# Designing a minibinder for ribosomal RNA large subunit methyltransferase H

How can a small protein cover oily side chains when charged groups lie all around them? Burying hydrocarbon is favorable, but taking water away from a charge is costly unless a partner replaces it. This site on ribosomal RNA large subunit methyltransferase H, from Rhodobacterales, poses that problem across a helix, nearby strands and loops.

Target sequence: MKIIILAHGKIKNGPEFDLIFDYATRFNKQFSSDFLTSLEISESNESESQFYKKVSGILDNNQSTVLLDRNGEQIDSEGLTQLVTSFSEKGTSQVSFVIGGASGFPKQLTLKAKKIIALSKMVFPHKIARLILVEQLYRAKCIINHHPYHKA

Starting binder, 63 residues with three helices: NDDEDRRELRDAVYRYYDQGPDDSSDLSPGQRRELRRLMRKVFGDPENARIMWRWVFGDDDDQ

The predicted pose of the binder on its target:
């Protein structure tokens, strides 16, 4: 199953880029026998309004999509692992994780979404939120493979 | 080793890409060839290298 992260705004450099690069590299290089085959990060430099139109189209096409919003269902690291596992068990080939802006998603997007999760009640800068998601997806892959990166 | 290979690739990305447009259009043929070599060294798998290229540069490495 391919995971795609959809985010508004490009990260070109800095400590967040370095860490995202490291975790995404590990995700895509480590463990060849599990169902998580790749992690893609799609960053948009278009306007926030145009980004949300793109997300609306993905939702209208009934593509497997998870919105990240601090008001969504709170999950822990094991919960995220179970979520990605549940998509694979249903035969899903691709899942999109969408990171919203600082004000969250427009209500019309949240009303269309079948899955909205929160990794935290806290509000994070967009670069930190993206790093957290990439790290937690890598951690989910480690949980699936029983790797000591995750201590249960 | 893997840590050194990742660092070499990241440093090349900073050296060649930091000042240009948000795509690979300003890369010289020599810079593009070196980045391809480093991507293959780090990932080994052509599909994963292509995924990471698209993330870093926002386009496909088609030339």
């Amino acid at each position: 199953m391919k995971i795609i992260i959809l985010a508004h705004g490009k990260i070109k450099n800095g400590p967040e880029f370095d860490l995202i690069f490291d975790y995404a590299t590990r995700f895509n290089k480590q463990f060849s026998s599990d169902f998580l085959t790749s992690l893609e990060i799609s960053e948009s430099n278009e306007s926030e309004s145009q980004f949300y139109k793109k997300v609306s189209g993905i939702l209208d096409n009934n593509q497997s999509t998870v919105l990240l919003d601090r008001n969504g269902e709170q999950i822990d690291s094991e919960g995220l692992t179970q979520l990605v596992t549940s998509f694979s068990e249903k035969g899903t080939s691709q899942v999109s994780f969408v990171i919203g802006g600082a004000s969250g998603f427009p209500k019309q997007l949240t009303l269309k979404a079948k899955k909205i999760i929160a990794l935290s009640k806290m509000v994070f800068p967009h670069k930190i939120a993206r790093l957290i998601l990439v790290e937690q997806l890598y951690r989910a892959k480690c949980i699936i493979n029983h790797h000591p990166y995750h201590k249960a | 080793n893997d840590d050194e290979d990742r660092r070499e690739l990241r440093d090349a990305v900073y050296r060649y890409y930091d000042q240009g447009p948000d795509d690979s259009s300003d890369l010289s043929p020599g810079q593009r060839r070196e980045l391809r070599r480093l991507m293959r060294k780090v990932f080994g798998d052509p599909e994963n290298a292509r995924i990471m290229w698209r993330w870093v540069f926002g386009d496909d490495d088609d030339q």

All structures and binding changes here are computed, and none is measured. Each mutant is compared with the parent, meaning the best design so far. Substitutions always refer to the binder.

## Mutant 1: Y14K

Binder Y14, in helix 1, lies against target N13, F17 and D18 and hydrogen-bonds to D18 and the G14 backbone. What does lysine do here?

Result: Predicted binding is stronger, and Y14K is carried forward. The lysine keeps contact with target F17 and D18 and forms a salt bridge with D18. It probably suits this spot by offering a hydrocarbon stem to the ring and a positive tip to the acid.

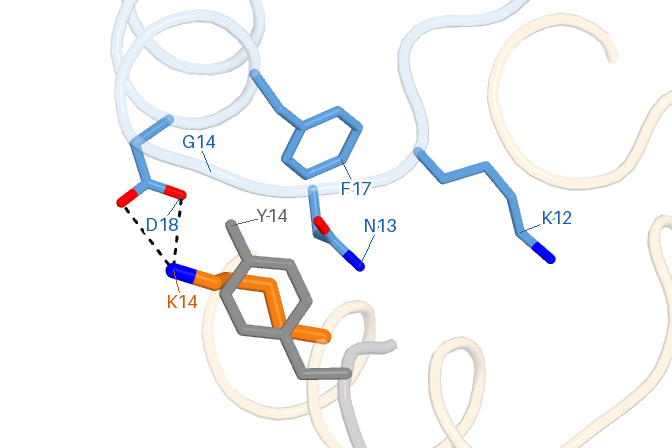
Y14K near target N13, F17 and D18, with the old side chain gray, the new one orange and target residues blue. Only one of the repeated predictions is pictured each time, with dashes for its possible hydrogen bonds; the text goes by what most predictions agree on, which may be fewer bonds.

## Mutant 2: P21A

Binder P21, in the loop after helix 1, only grazes target K12. How does alanine compare?

Result: The mutant ranks higher and becomes the parent. The binder's A21 backbone hydrogen-bonds to target K12, and binder K14 and Y17 gain contact with target N13. Removing proline's ring may let the loop settle into a better position.

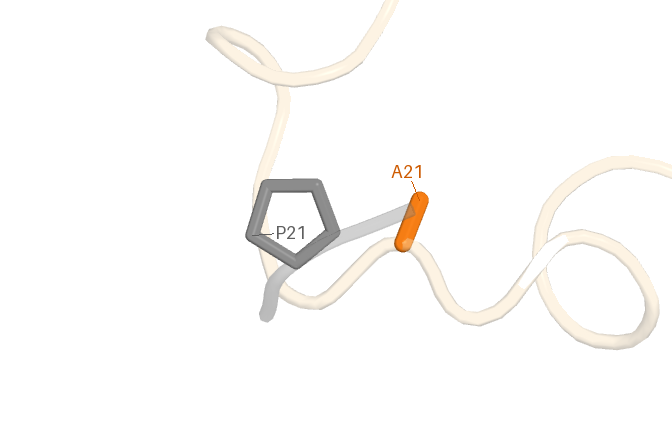
P21A, with no target residue near enough to be drawn.

## Mutant 3: D18S, A21Y, K41Y

Binder D18, in helix 1, hydrogen-bonds to target N13, and binder A21 has its backbone bond to target K12. Binder K41, in helix 2, brushes target K29. What do a serine and two tyrosines bring?

Result: Predicted binding is weaker, so the parent stays. None of the new residues holds a lasting contact. Losing both hydrogen bonds is a plausible cause, but no single substitution can be blamed.

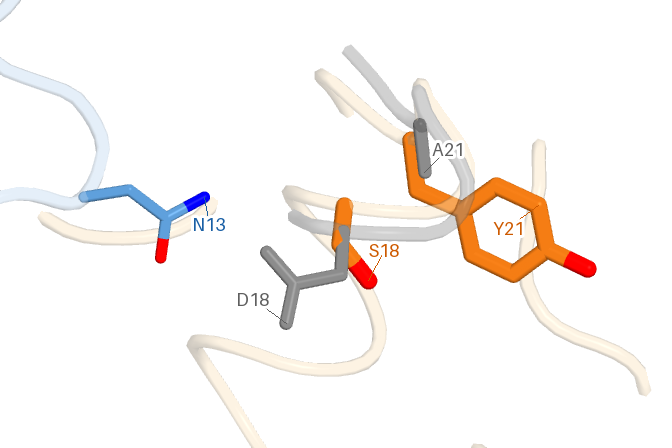
A21Y and D18S, shown with target N13.

## Mutant 4: K14L, I51R

Binder K14 touches target N13 and F17 and pairs with target D18. Binder I51, in helix 3, rests against target E40. What if the positive charge moves from one position to the other?

Result: This mutant ranks far lower and is dropped. The model cannot place it reliably, so its contacts are unknown. Leucine cannot form the salt bridge, and arginine may fit poorly despite the nearby acid; their effects cannot be separated.

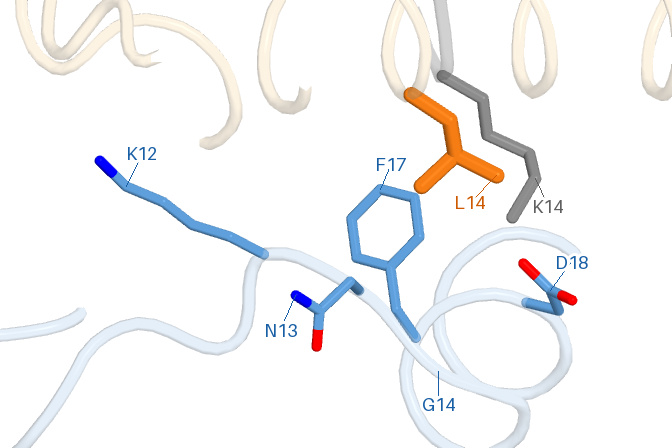
K14L near target N13, F17 and D18.

## Mutant 5: D2E, L9R, V56T

In helix 1, binder D2 forms a salt bridge with target K29 and binder L9 touches target F21. In helix 3, the binder's V56 backbone bonds to target K10. How does a longer acid, with two more polar side chains, fare?

Result: Predicted binding is much weaker, and the parent is retained. No dependable binding geometry emerges. Placing arginine's charge against target F21 is one possible cause, though either other substitution could contribute.

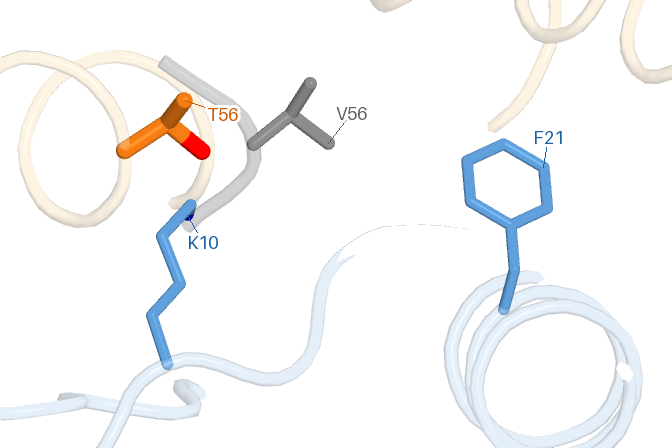
V56T laid onto the parent's pose, with target K10 and F21.

## Mutant 6: W55Q

Binder W55, in helix 3, contacts target F17, I20, F21, I41 and E43. It also hydrogen-bonds to E43 and, through its backbone, to target K10. What happens with glutamine?

Result: The substitution is predicted to destabilize the complex greatly and is not kept. Of those partners, glutamine reaches only target I41, and binder helix 1 loses several contacts while gaining a salt bridge. An amide can hydrogen-bond, but apparently cannot replace a broad ring spanning the target's helix and strand.

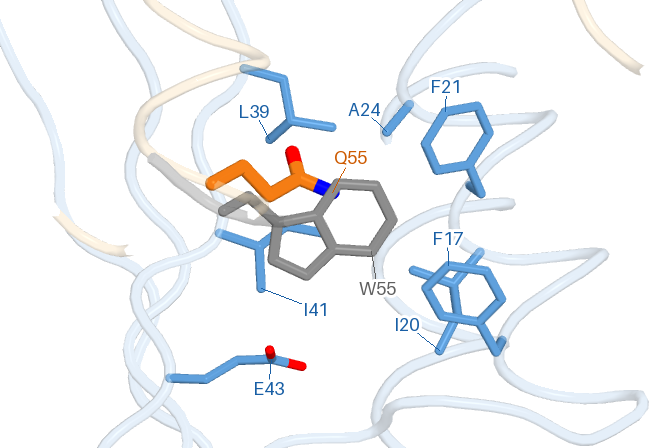
W55Q among target F17, I20, F21, I41 and E43.

## Mutant 7: W55V

The parent still has W55 against that hydrophobic patch and target E43. How does valine, small and nonpolar, perform?

Result: It ranks far lower, and tryptophan stays. The mutant's placement is too uncertain to assign contacts. Together with the glutamine mutant, this suggests that size and shape matter here as well as hydrophobicity.

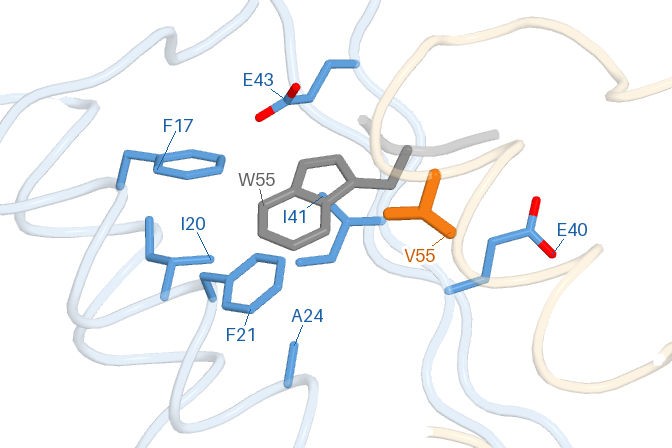
W55V among target F17, I20, F21, I41 and E43.

## Mutant 8: Y17A

Binder Y17, in helix 1, lies against target K10, K12, N13 and F17. What follows from trimming it to alanine?

Result: Predicted binding is far weaker, so the parent stands. Alanine makes only a glancing contact with target K12. The ring probably supplies a broad surface for the target's lysine stems and phenylalanine that a methyl group cannot match.

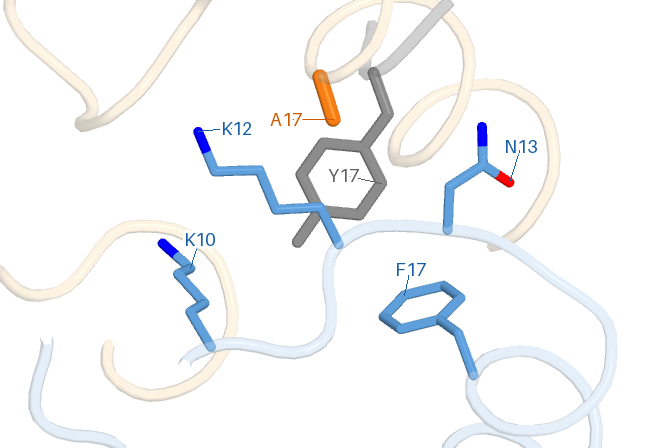
Y17A near target K10, K12, N13 and F17.

## Mutant 9: R6V, V56L

Binder R6, in helix 1, pairs with target D22 and touches T25, but sits near the target's positive R26. Binder V56 has its backbone bond to target K10. What do valine and leucine change?

Result: The pair is predicted to stabilize the complex greatly, and this mutant becomes the parent. Binder V6 touches target T25 and K29, while binder L56 keeps the backbone bond and reaches target F17 and F21. Relief of charge repulsion and better coverage of the aromatic rings may both outweigh the lost salt bridge; neither substitution is tested alone.

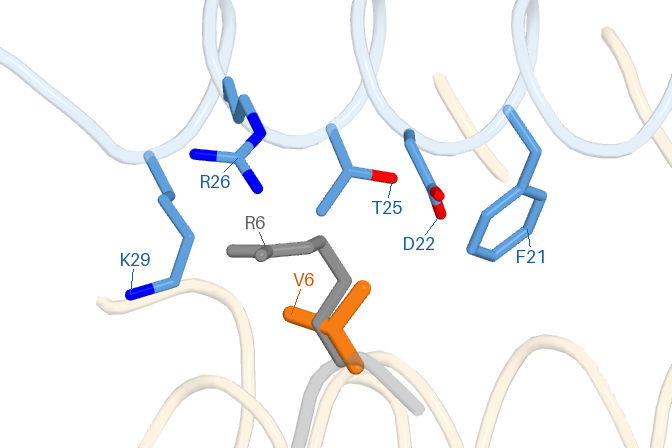
R6V near target D22, T25, R26 and K29.

## Mutant 10: I51T

Binder I51 rests against E40 on a target strand. Does a smaller, more polar threonine matter?

Result: Predicted binding is essentially unchanged, and the parent stays. Threonine still touches target E40, although two contacts elsewhere disappear. This position seems to accept either of these branched side chains.

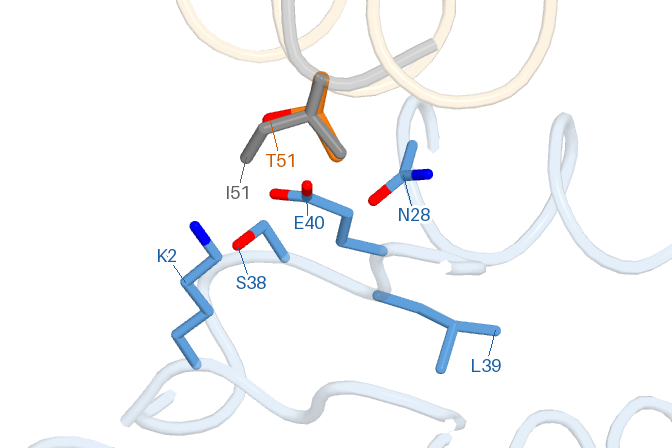
I51T near target K2, N28, S38, L39 and E40.

## Mutant 11: D2E, Y17F, V42E

Binder D2 pairs with target K29, which binder V42 in helix 2 also touches. Binder Y17 contacts target K12 and F17. What comes of lengthening one acid, adding another and removing a hydroxyl?

Result: The mutant ranks much lower and is set aside. Binder E2 loses the salt bridge and only skims target Q30, while binder E42 pairs with target K29 instead. The new phenylalanine keeps tyrosine's contacts and adds target K10. Trading partners for K29 may be costly, but the contacts do not clearly explain so large a drop.

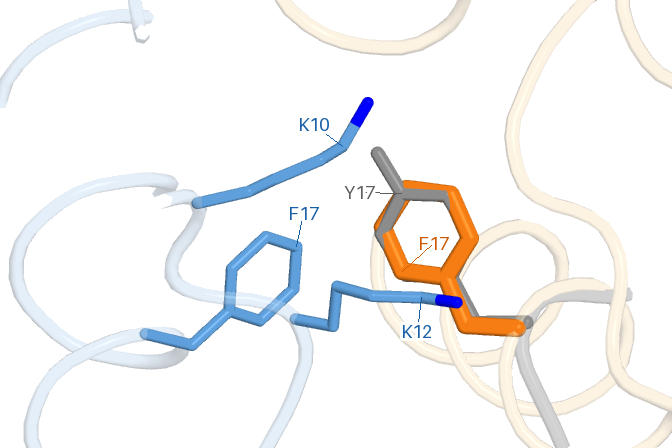
Y17F near target K10, K12 and F17.

## Mutant 12: G44P

Binder G44, in the loop between helices 2 and 3, has no persistent target contact. What is the effect of a rigid proline?

Result: The ranking holds about level, so glycine stays. Proline also remains clear of the target, which probably explains the lack of effect.

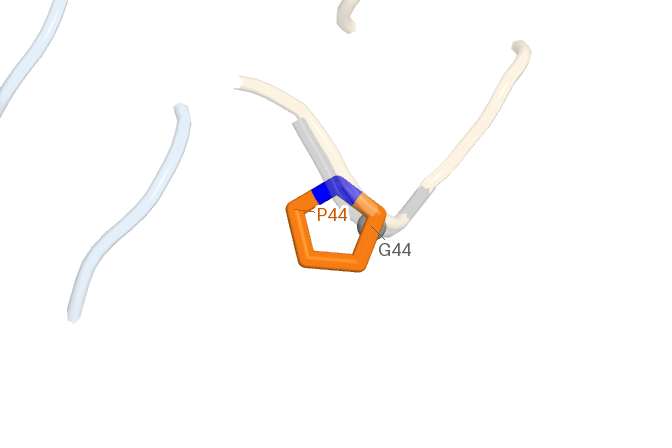
G44P, with no target residue within drawing range.

## Mutant 13: Y17F, N48Q, W55M

Binder Y17 contacts target K12 and F17, and binder W55 covers the hydrophobic patch. Binder N48, in helix 3, bonds to the backbone of target N28 and T37. How do three related side chains compare?

Result: Predicted binding is weaker, and the parent remains. Phenylalanine again adds target K10, but glutamine loses the bond to target T37. Methionine touches only target A24 and I41. Reduced coverage of the patch fits the other W55 mutants, though its share of this loss is unknown.

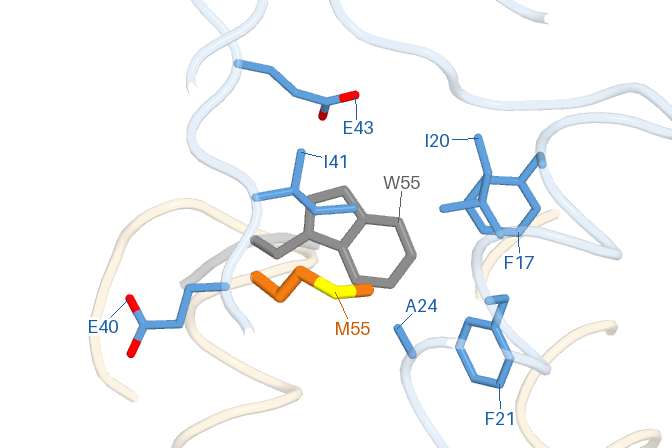
W55M among target F17, I20, F21, A24 and I41.

## Mutant 14: D3E, I51T, D61P

Binder D3, in helix 1, and D61, in the tail, make no regular target contact, while binder I51 touches target E40. What do these substitutions do together?

Result: The mutant ranks higher, and all three are carried forward. Binder E3 and P61 stay off the target, T51 still touches target E40, and contacts around target K29 shift. Since I51T alone is neutral, the other substitutions or the combination presumably matter, but the contacts do not show how.

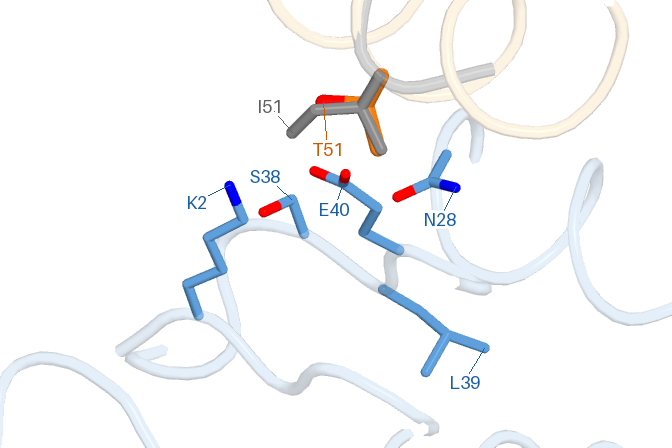
I51T near target K2, N28, S38, L39 and E40.

## Mutant 15: R10K, Y16M, R33A

Binder R10, in helix 1, touches target D18 and F21 and pairs with target D22. Binder Y16 (helix 1) and R33 (helix 2) do not engage the target. How does replacing all three affect the complex?

Result: Predicted stability is about the same, and the parent is kept. Lysine loses target D18 but retains F21 and the salt bridge, while the other two positions remain out of contact. Either positive side chain appears adequate at binder position 10.

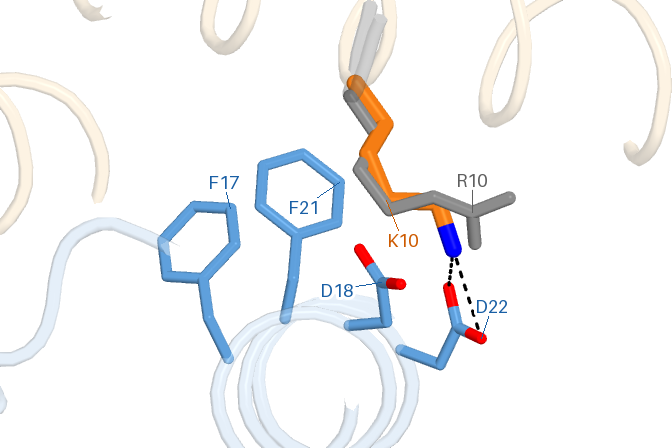
R10K near target F17, D18, F21 and D22.

## Mutant 16: D22S

Binder D22, in the loop after helix 1, forms a salt bridge with target K12 and a backbone bond to target K10. What does neutral serine do?

Result: It ranks about even with the parent and is not adopted. Serine hydrogen-bonds to target K12, while binder Y17 and the W55 backbone gain bonds to target K10. These may compensate for the lost contacts.

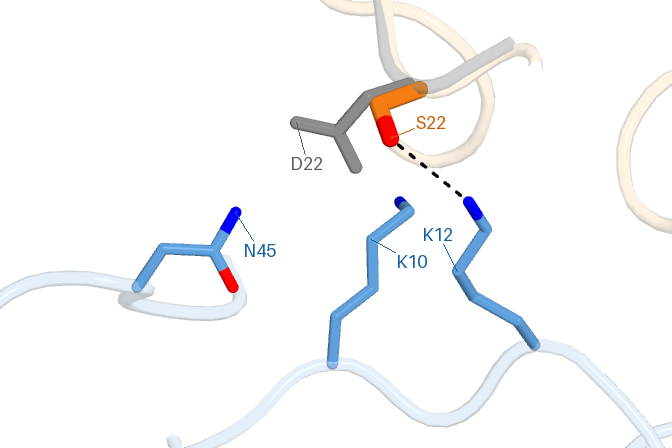
D22S near target K10, K12 and N45.

## Mutant 17: L9I, F43Y

Binder L9 touches target F21, and binder F43, in the loop after helix 2, lies against target T25, N28 and K29. What do shifted branching and an added hydroxyl bring?

Result: The pair is predicted to destabilize the complex, so the parent stays. Both residues keep their partners, and tyrosine adds a hydrogen bond to target T25. However, binder A21 and D22 lose their backbone bonds to target K12 and K10. A small shift in the binder's seating may outweigh the gains, though neither substitution is isolated.

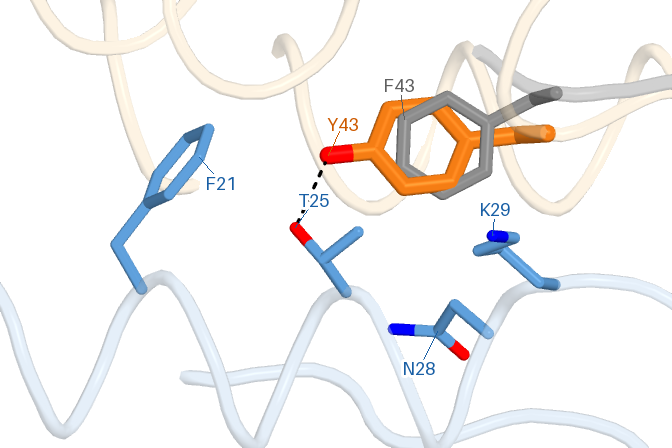
F43Y near target F21, T25, N28 and K29.

## What this target wants from a binder

The best design is mutant 14, carrying D3E, R6V, Y14K, P21A, I51T, V56L and D61P. It ranks far above the start, and its interface is predicted with confidence.

Final sequence: NDEEDVRELRDAVKRYYDQGADDSSDLSPGQRRELRRLMRKVFGDPENARTMWRWLFGDDPDQ

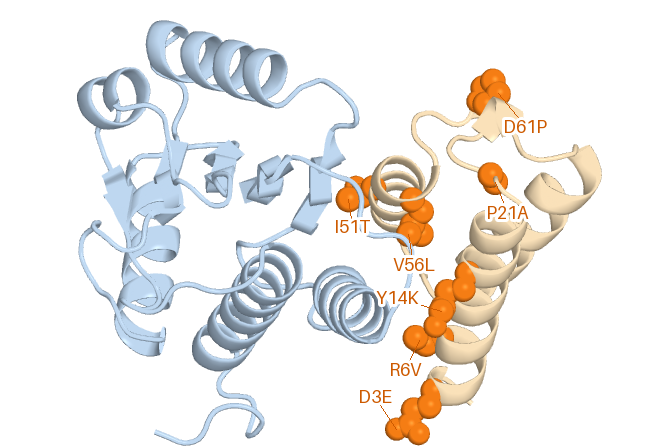
The final complex, with the target pale blue, the binder pale orange and side chains differing from the start as orange spheres.

The predictions favor large rings at two binder positions: tryptophan at 55, spanning target F17, I20, F21 and I41, and tyrosine at 17, against target K10, K12 and F17. Around them, binder L9, L56, V6 and F43 provide nonpolar cover along the target helix, although the evidence for these comes from combined substitutions.

At the edges, the predictions favor lysine at binder 14 for target D18 and accept arginine or lysine at binder 10 for target D22. They prefer alanine to proline at binder 21 and tolerate serine at 22 and threonine at 51. Binder D2 pairs with target K29; both mutants that lengthen it rank far lower, though each carries other changes.

Above all, the predictions argue against shrinking binder W55 or Y17. More tentatively, they discourage positive charge near target R26 or in place of binder L9, and giving up the backbone hydrogen bonds to the target's K10 and K12 without replacement.